The target was small ribosomal subunit protein mS25.

Target sequence: MPMKGRFPVRRTLQYLGQGGVVFKDAVKVMTVNYNTHGERGEGARKFVFFNVPQIQYRNPWVQIMLFKNMTPSPFLRFYLGA

Starting nanobody, numbered sequentially along the chain: QVQLVESGGGLVQAGGSLRLSCAASGSNLRFFLVGWYRQAPGKQREVVATSLLGGETVYADSVKGRFTISRDNDKNTVDLQMNNLKPEDTADYYCRAAISRNIGDIRDYWGQGTQVTVSS

Here is the predicted structure of the unmutated complex.
């Protein structure tokens, strides 16, 4: 059970391994546009904070690009093979 | 290092048009998200328009249908065509280019800005 303000190193590794997202081989880049403000953007902020580290851990060869405060609304984009 | 230089700002009457240009040096903008931002006195900087990887464009609701962002990867420029200007468009306009190699390698560059004043 996580406790606010204190996270053991062992729990951090366990947390990263819990992600279930595995991309197909064709996916080379995922971009994430999100905003640090606004009520409608909270889901994207949580996704970046909680999920993106797990996704990167499970998909080490995919380039994940984060773009903060560059678009009016948040979104994902996927780019296949170069 | 990437350097961005804006031009095209000035004074224009309401209903008029201006074209802003942002010239980049030091790297090819093809692999960057590039966009225009503005800041009016006493207000926070806000996104106006952004050109995504692959050419898709997004706009703030307040400028849709009036402003058009375009980039020319051969000239290494990104332009903002501003039509039907309103006094509320008065602001300093900034060019921004951002690239992310990975989660921990994010590079973000800003121009010095160009002033746009729209008189009523």
């Amino acid at each position: 059970m996580p406790m606010k303000g204190r996270f053991p190193v062992r729990r951090t590794l366990q947390y990263l391994g819990q992600g279930g997202v595995v991309f197909k081989d064709a996916v080379k880049v995922m971009t994430v546009n999100y905003n640090t403000h606004g009520e409608r953007g909270e889901g994207a902020r949580k996704f970046v904070f909680f999920n993106v580290p797990q996704i990167q851990y499970r998909n080490p060869w995919v380039q994940i690009m984060l773009f903060k405060n560059m678009t009016p609304s948040p979104f994902l984009r996927f780019y296949l093979g170069a | 290092q990437v350097q961005l230089v804006e031009s095209g700002g000035g004074l224009v009457q309401a209903g008029g048009s201006l074209r802003l240009s942002c010239a980049a040096s030091g790297s090819n903008l093809r692999f960057f998200l590039v966009g225009w931002y503005r800041q009016a006195p006493g207000k926070q900087r806000e996104v106006v328009a952004t050109s995504l990887l692959g050419g898709e464009t997004v706009y703030a609701d307040s400028v849709k249908g009036r402003f058009t962002i375009s980039r020319d990867n051969d000239k290494n420029t990104v332009d903002l065509q501003m039509n039907n200007l309103k006094p509320e468009d008065t602001a300093d306009y900034y060019c921004r280019a951002a690239i992310s190699r990975n989660i921990g390698d994010i590079r973000d560059y800003w121009g010095q800005g160009t002033q746009v004043t729209v008189s009523s």

Every binding outcome here rests on the evaluation of predicted structures, so neither structures nor outcomes were measured.

The first round put glycine in place of the binder's Phe31 (CDR1), leucine in place of Ile99 and glycine in place of Arg101 (both CDR3). Phe31 had no steady contact, Ile99 grazed the target's Phe67, and Arg101 made a backbone hydrogen bond to its Gln63. The variant was predicted to bind worse than the starting design, which remained the working design. Leu99 still grazed Phe67, but the hydrogen bond vanished, perhaps because glycine loosened the loop.

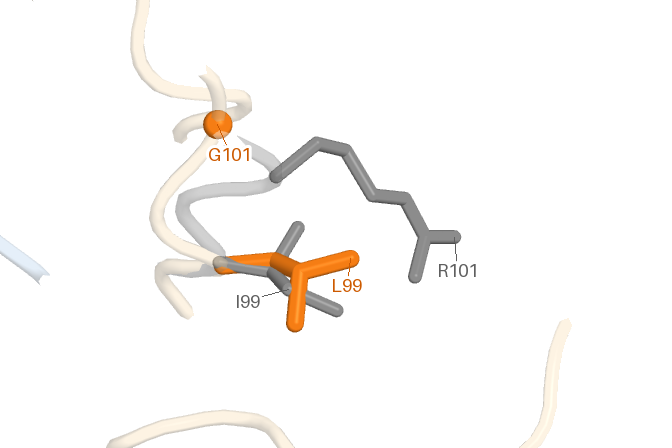
Gly101 and Leu99 with the old binder overlaid on the new pose, colored gray for old side chains, orange for new and blue for target residues, none close enough to draw here. In every panel, a dashed line is a polar contact in that particular model; the description keeps to bonds found in a majority of the models.

Next, in CDR3, came alanine in place of Ser100, which touched the target's Met65 and Phe67 and bonded through backbone to Gln63, and glutamine in place of Ile106, which brushed the target's Leu66. Together they improved the predicted affinity, and this became the working design. Ala100 kept only the packing, while Gln106 met Phe67 and hydrogen-bonded to the target's Lys68 backbone, a plausible source of the gain.

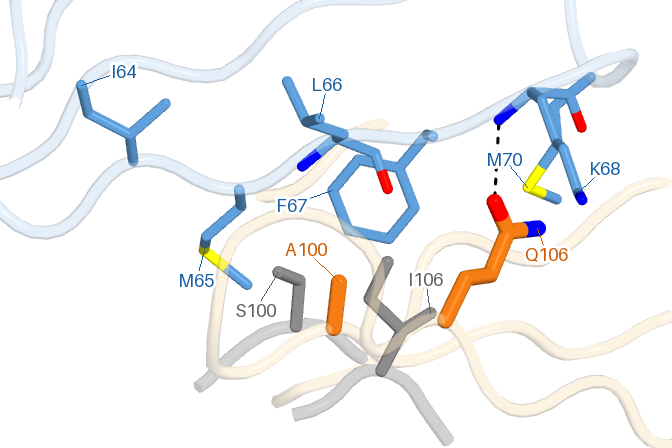
Ala100 and Gln106 near the target's Ile64 through Lys68 and Met70.

The third round tried phenylalanine in place of Leu52 (CDR2), which rested against the target's Phe75, and valine in place of Asn102, which skimmed its Ile64. The binder was predicted to stick far less tightly, and both were dropped. No reliable complex emerged, leaving crowding by the larger ring as only a guess.

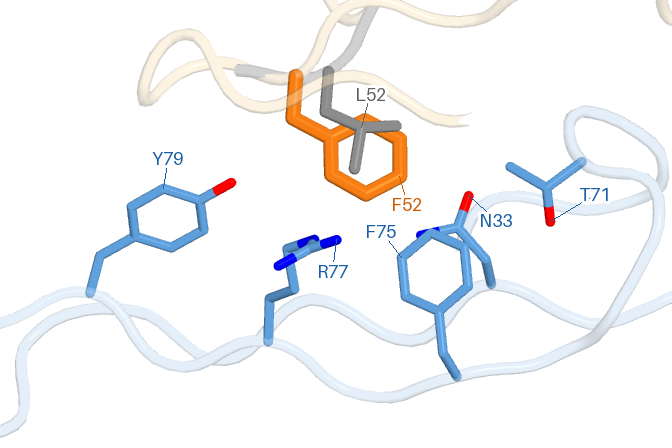
Phe52 near the target's Thr71, Phe75 and Arg77.

Round four put leucine in place of Gly54 (CDR2), serine in place of Ala100 and tyrosine in place of Gly104. Gly54 had no steady partner, Ala100 touched the target's Met65 and Phe67, and Gly104 grazed Leu66. Predicted binding was better, and all three entered the working design alongside Gln106. Leu54 reached the target's Tyr79, Ser100 added packing and a hydrogen bond to the Leu66 backbone, and Tyr104 brushed Pro53. These gains apparently outweighed the loss of Arg101's bond and Gln106's shift from Phe67 and Lys68 to Leu66.

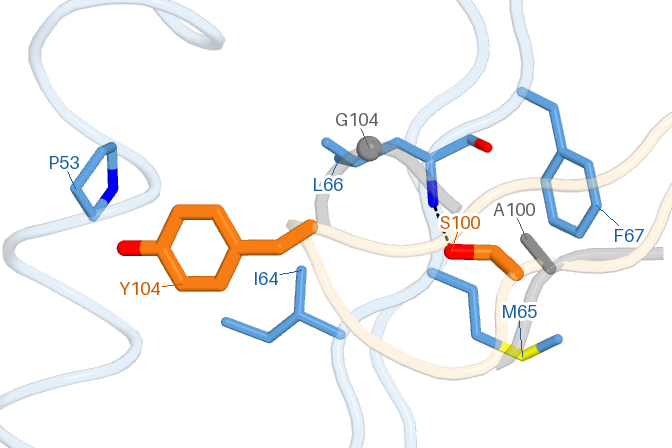
Ser100 and Tyr104 near the target's Pro53 and Ile64 through Phe67.

In CDR2, aspartate went in place of Leu53, which lay against the target's Tyr79, and leucine in place of Glu56, which formed a salt bridge with its Arg77. This variant was expected to bind about as strongly, and the working design stood. Asp53 took over the salt bridge and hydrogen-bonded to Tyr79, while Leu56 only grazed Arg77. Relocating the negative charge seemed an even trade.

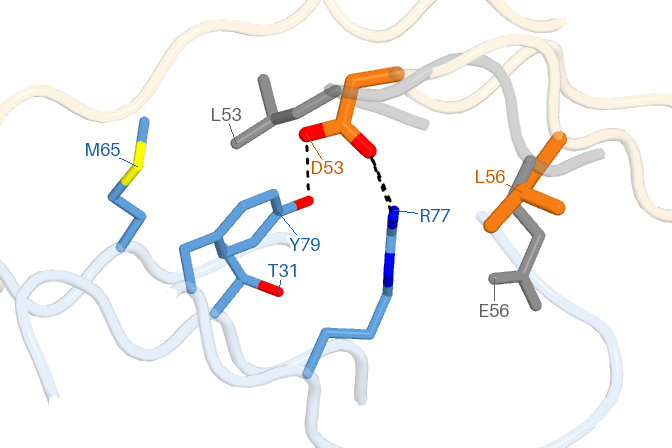
Asp53 and Leu56 near the target's Arg77 and Tyr79.

The sixth round combined asparagine in place of Leu53, the neighbor of the target's Tyr79, with glutamate in place of Ala98 (CDR3), which sat against its Phe67 and Met70. The model made this a far worse binder, and it was discarded. Asn53 left Tyr79 and merely brushed Met65. Glu98 added a bond to the Lys68 backbone, but lodging a charge between nonpolar side chains may have cost more.

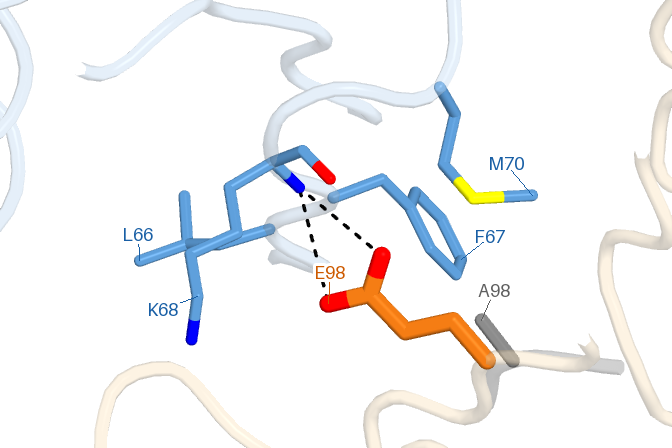
Glu98 near the target's Phe67, Lys68 and Met70.

Then came glycine in place of Leu33 (CDR1), isoleucine in place of Leu52 and arginine in place of Leu54. These leucines had contacted, respectively, the target's Phe67 and Met70, Phe75 and Arg77, and Tyr79. Predicted affinity was compromised, so none was kept. Arg54 still met Tyr79, but Gly33 scarcely reached its partners and Ile52 lost Arg77, suggesting that thinner packing was responsible.

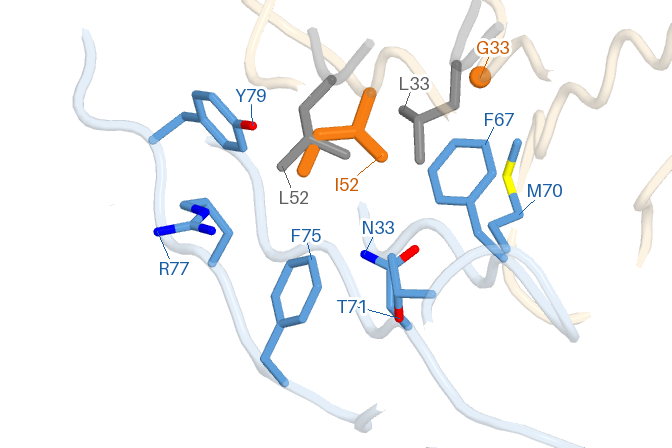
Ile52 and Gly33 near the target's Phe67, Met70, Phe75 and Arg77.

Round eight placed lysine at Gly35 (CDR1), isoleucine at Val58 (CDR2) and glutamine at Ser100. On the target, Gly35 had skimmed Met70, Val58 had touched Thr71 and Phe75, and Ser100 had held Met65 through Phe67. Put simply, the binder was predicted to stick far less tightly and was set aside. With no dependable pose, contacts offered no explanation, although every substitution added bulk.

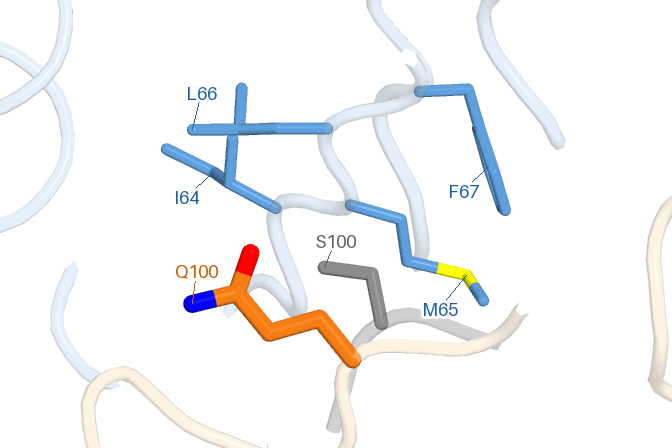
Gln100, overlaid on the earlier design's pose, near the target's Ile64 through Phe67.

The ninth round put aspartate in place of Leu52, serine in place of Arg96 and valine in place of Ile103. Leu52 had touched the target's Phe75 and Arg77. In CDR3, Arg96 had bonded to the target's Lys68 and Asn69 backbone and leaned on Met70, while Ile103 spanned Val52, Gln56, Ile64 and Leu66. Modelled binding was far worse, and the working design stayed. Asp52 paired with Arg77 but left Phe75, Ser96 lost both bonds, and Val103 lost Leu66. One salt bridge presumably could not repay so much.

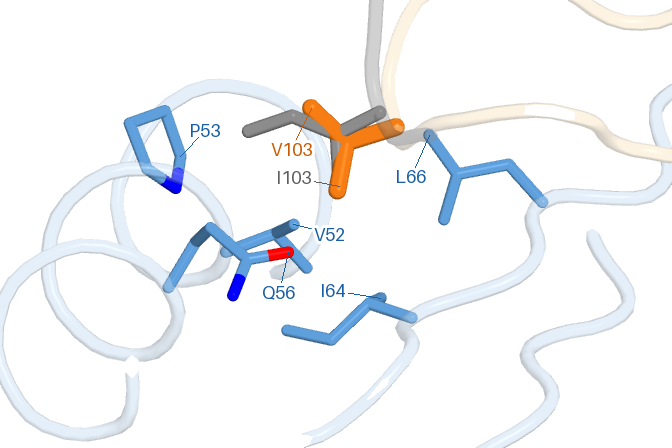
Val103 near the target's Val52, Gln56, Ile64 and Leu66.

Phenylalanine next stood in place of both Leu52 and Ala98, with valine in place of Arg101. Leu52 had met the target's Phe75 and Arg77, Ala98 had met Phe67 and Met70, and Arg101 had only grazed Gln63. The variant was expected to bind far less strongly and was dropped. Its placement was too uncertain to interpret, though either ring might have overfilled its site.

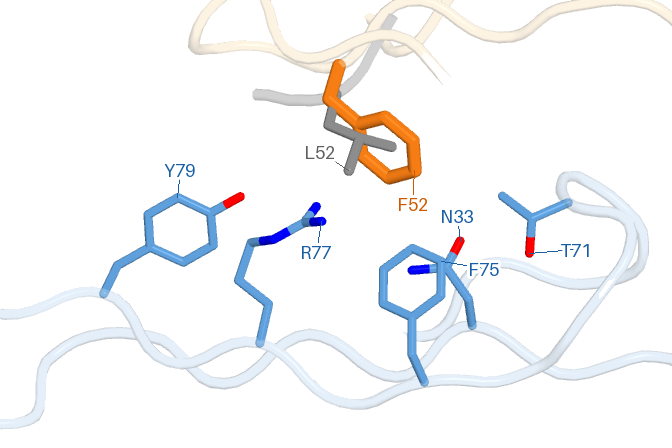
Phe52 beside the target's Phe75, Arg77 and Tyr79.

Round eleven joined phenylalanine in place of Leu52, beside the target's Phe75 and Arg77, with glutamate in place of Ile103, on the patch around its Ile64, and phenylalanine in place of Tyr104, which brushed its Pro53. This was a far worse binder in the prediction and was not kept. No credible pose formed, as with both earlier Phe52 variants, although a charge on the largely nonpolar patch was also suspect.

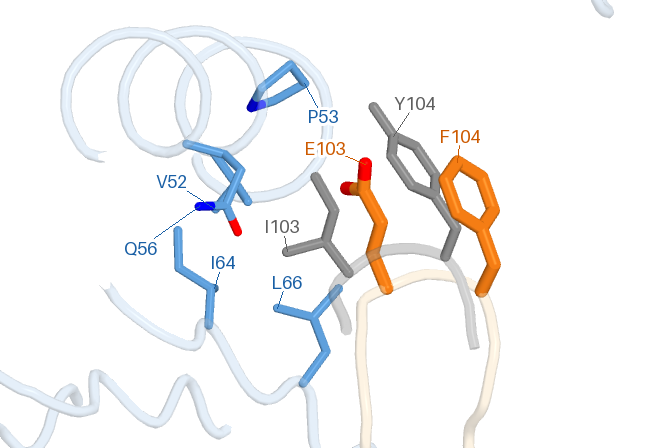
Glu103 and Phe104 near the target's Val52, Pro53, Ile64 and Leu66.

The twelfth round put tyrosine in place of both Leu33, against the target's Phe67 and Met70, and Ser100, along its Met65 through Phe67. Computed affinity was severely compromised, and both were abandoned. Tyr33 kept its partners, while Tyr100 traded Leu66 for Gln63 and Ile64, bonding to the latter's backbone. Ala98 lost the target's Phe67 and Ile103 lost its Val52, suggesting that the rings displaced CDR3.

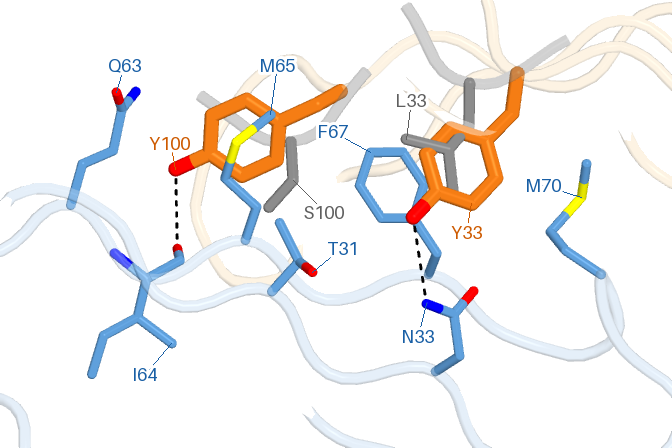
Tyr100 and Tyr33 near the target's Gln63, Ile64, Phe67 and Met70.

Glycine was then retried in place of Phe31 and Arg101, which now just skimmed the target's Met65 and Gln63, respectively. The binder was predicted to stick much as before, leaving the working design unchanged. Both faint contacts persisted, so these side chains seemed dispensable. That cast suspicion on Leu99 in the first round, though the background differed and Arg101 had then held a hydrogen bond.

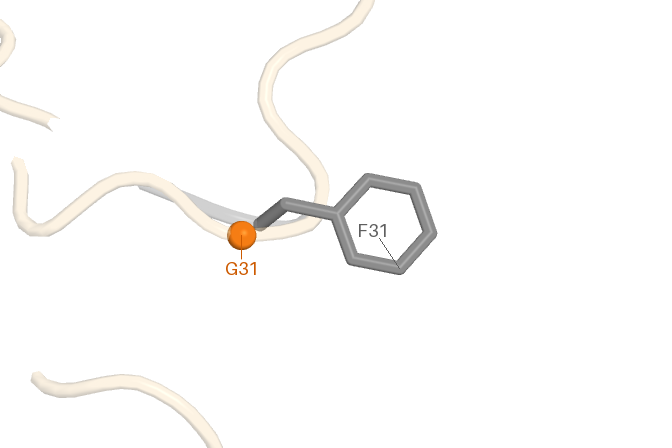
Gly31 in place of Phe31, with no target residue close enough to draw.

Round fourteen used aspartate in place of Leu54 and leucine in place of both Ile103 and Tyr104. These had touched, in order, the target's Tyr79, the patch around Ile64 and, faintly, Pro53. Predicted binding was worse, and none was retained. Leu103 kept every partner, but Leu104 had none. Asp54 stayed against Tyr79 and bridged to Arg77 while Glu56 lost its own bridge, so the two acids may simply have competed.

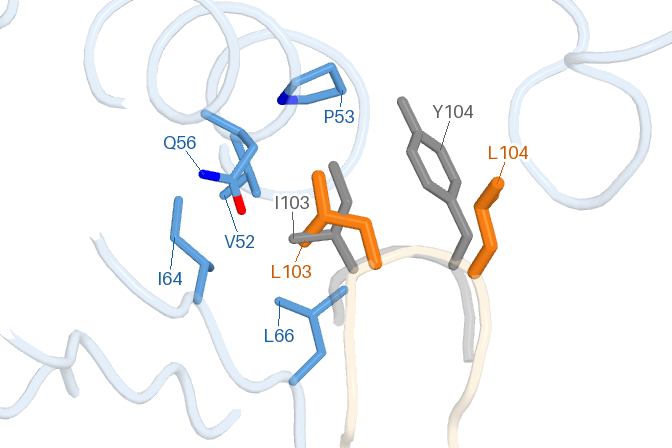
Leu103 and Leu104 near the target's Val52, Pro53, Ile64 and Leu66.

The following round put phenylalanine in place of Leu53, glutamate in place of Ile99 and proline in place of Ile103. The old residues had respectively met the target's Tyr79, grazed Phe67 and covered the Ile64 patch. The variant was expected to bind about as strongly and did not replace the working design. Phe53 added the target's Thr31, Met65 and Phe67, Glu99 remained peripheral, and Pro103 lost only Gln56. Gains and losses may have cancelled.

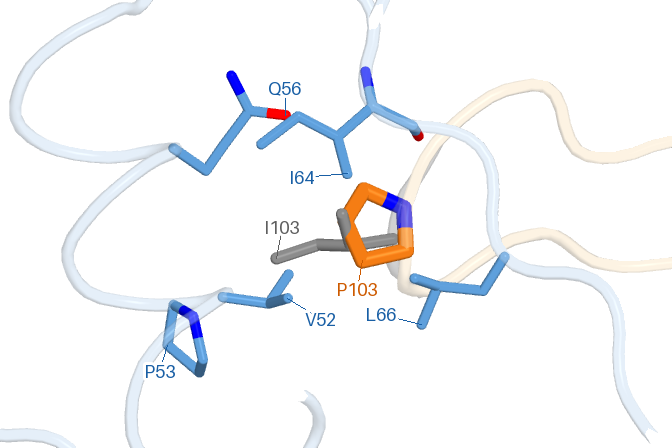
Pro103 near the target's Val52, Gln56, Ile64 and Leu66.

Round sixteen paired glycine in place of Leu33, which covered the target's Phe67 and Met70, with valine in place of Ser100, hydrogen-bonded to its Leu66 backbone. The prediction was of a far worse binder, which was discarded. The complex could not be modelled reliably. Removing leucine's packing and serine's hydroxyl may have weakened both holds around Phe67.

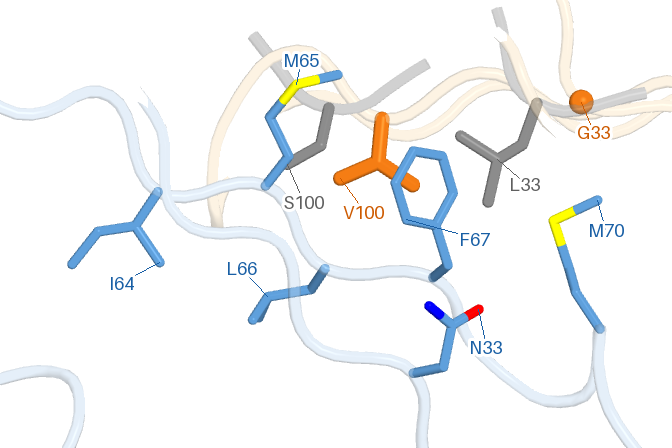
Val100 and Gly33 near the target's Leu66, Phe67 and Met70.

Leucine then went in place of Ala98, against the target's Phe67 and Met70, and glycine in place of Arg101, faintly touching its Gln63. Predicted affinity fell sharply, and the working design stood. Both positions kept their contacts, which explained little. Since Gly101 had been tolerated in this background, Leu98 was the likelier cause, perhaps through crowding.

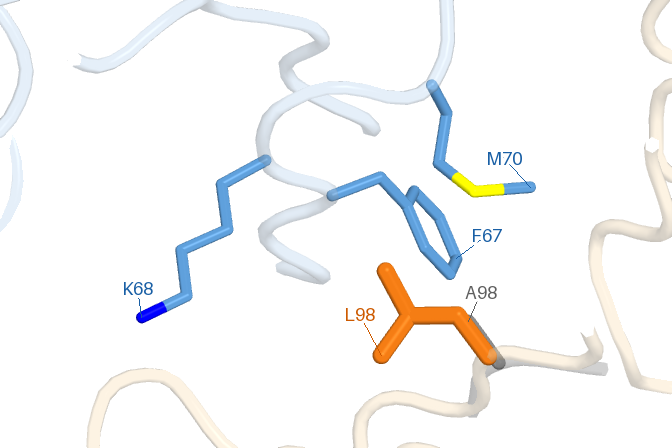
Leu98 near the target's Phe67, Lys68 and Met70.

The eighteenth round tried lysine in place of Arg101, at the edge of the target's Gln63, and threonine in place of Ile103, on its Ile64 patch. The binder was predicted to stick less tightly, and neither was adopted. Lys101 made no steady contact. Thr103 bonded to the target's Ile64 backbone but lost Val52 and Gln56, and Ser100 let go of Leu66. New polar contacts, including Gln106's restored bond to Lys68, apparently fell short of compensating.

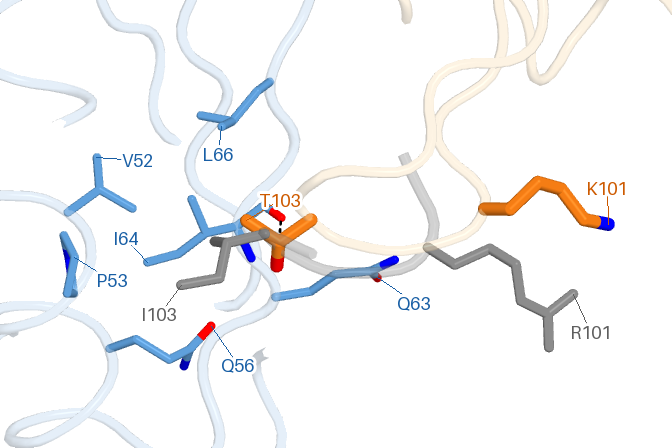
Thr103 and Lys101 near the target's Val52, Gln63, Ile64 and Leu66.

Round nineteen put glycine in place of Ala98, against the target's Phe67 and Met70, and phenylalanine in place of Ile103, on its Ile64 patch. Modelled binding was far worse, and both were dropped. Gly98 hardly reached its partners, suggesting that alanine's methyl group mattered. Phe103 gained Pro53 and a backbone bond with Ile64, but lost packing against Gln56 and Ile64.

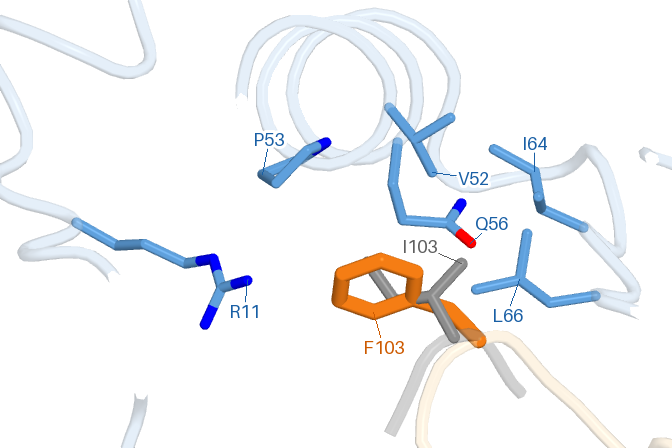
Phe103 near the target's Val52, Pro53, Gln56, Ile64 and Leu66.

The best design came from round four, differing from the start by Leu54, Tyr104 and Gln106. It was predicted to bind far better than the starting nanobody, with moderate confidence in its interface.

Final sequence: QVQLVESGGGLVQAGGSLRLSCAASGSNLRFFLVGWYRQAPGKQREVVATSLLLGETVYADSVKGRFTISRDNDKNTVDLQMNNLKPEDTADYYCRAAISRNIYDQRDYWGQGTQVTVSS

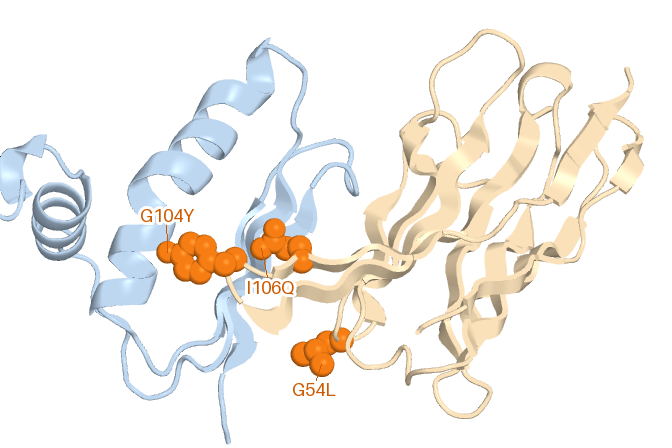
The final complex, with the target pale blue, the binder pale orange and side chains differing from the start as orange spheres.

Because substitutions always came in groups, the preferences at single positions remained inferences. The predictions favored covering the target's Phe67 and Met70 with the binder's Leu33 and small Ala98, with framework Val47 also against Met70. Around these, Ser100, Arg96, Tyr37 and Thr50 supplied hydrogen bonds to the target backbone between Leu66 and Met70. The target's Val52, Ile64 and Leu66 suited a medium nonpolar side chain at binder position 103, preferably isoleucine, with Gln106 alongside Leu66. In CDR2, the predictions favored Leu52 and Val58 against the target's Phe75, Leu54 against Tyr79, and one acid, such as Glu56, facing Arg77. Binder positions 31, 53 and 101 appeared more forgiving. They disfavored phenylalanine at 52, glycine at 33, any tested departure from alanine at 98, side chains larger than serine at 100, and giving up nonpolar packing for an extra polar bond.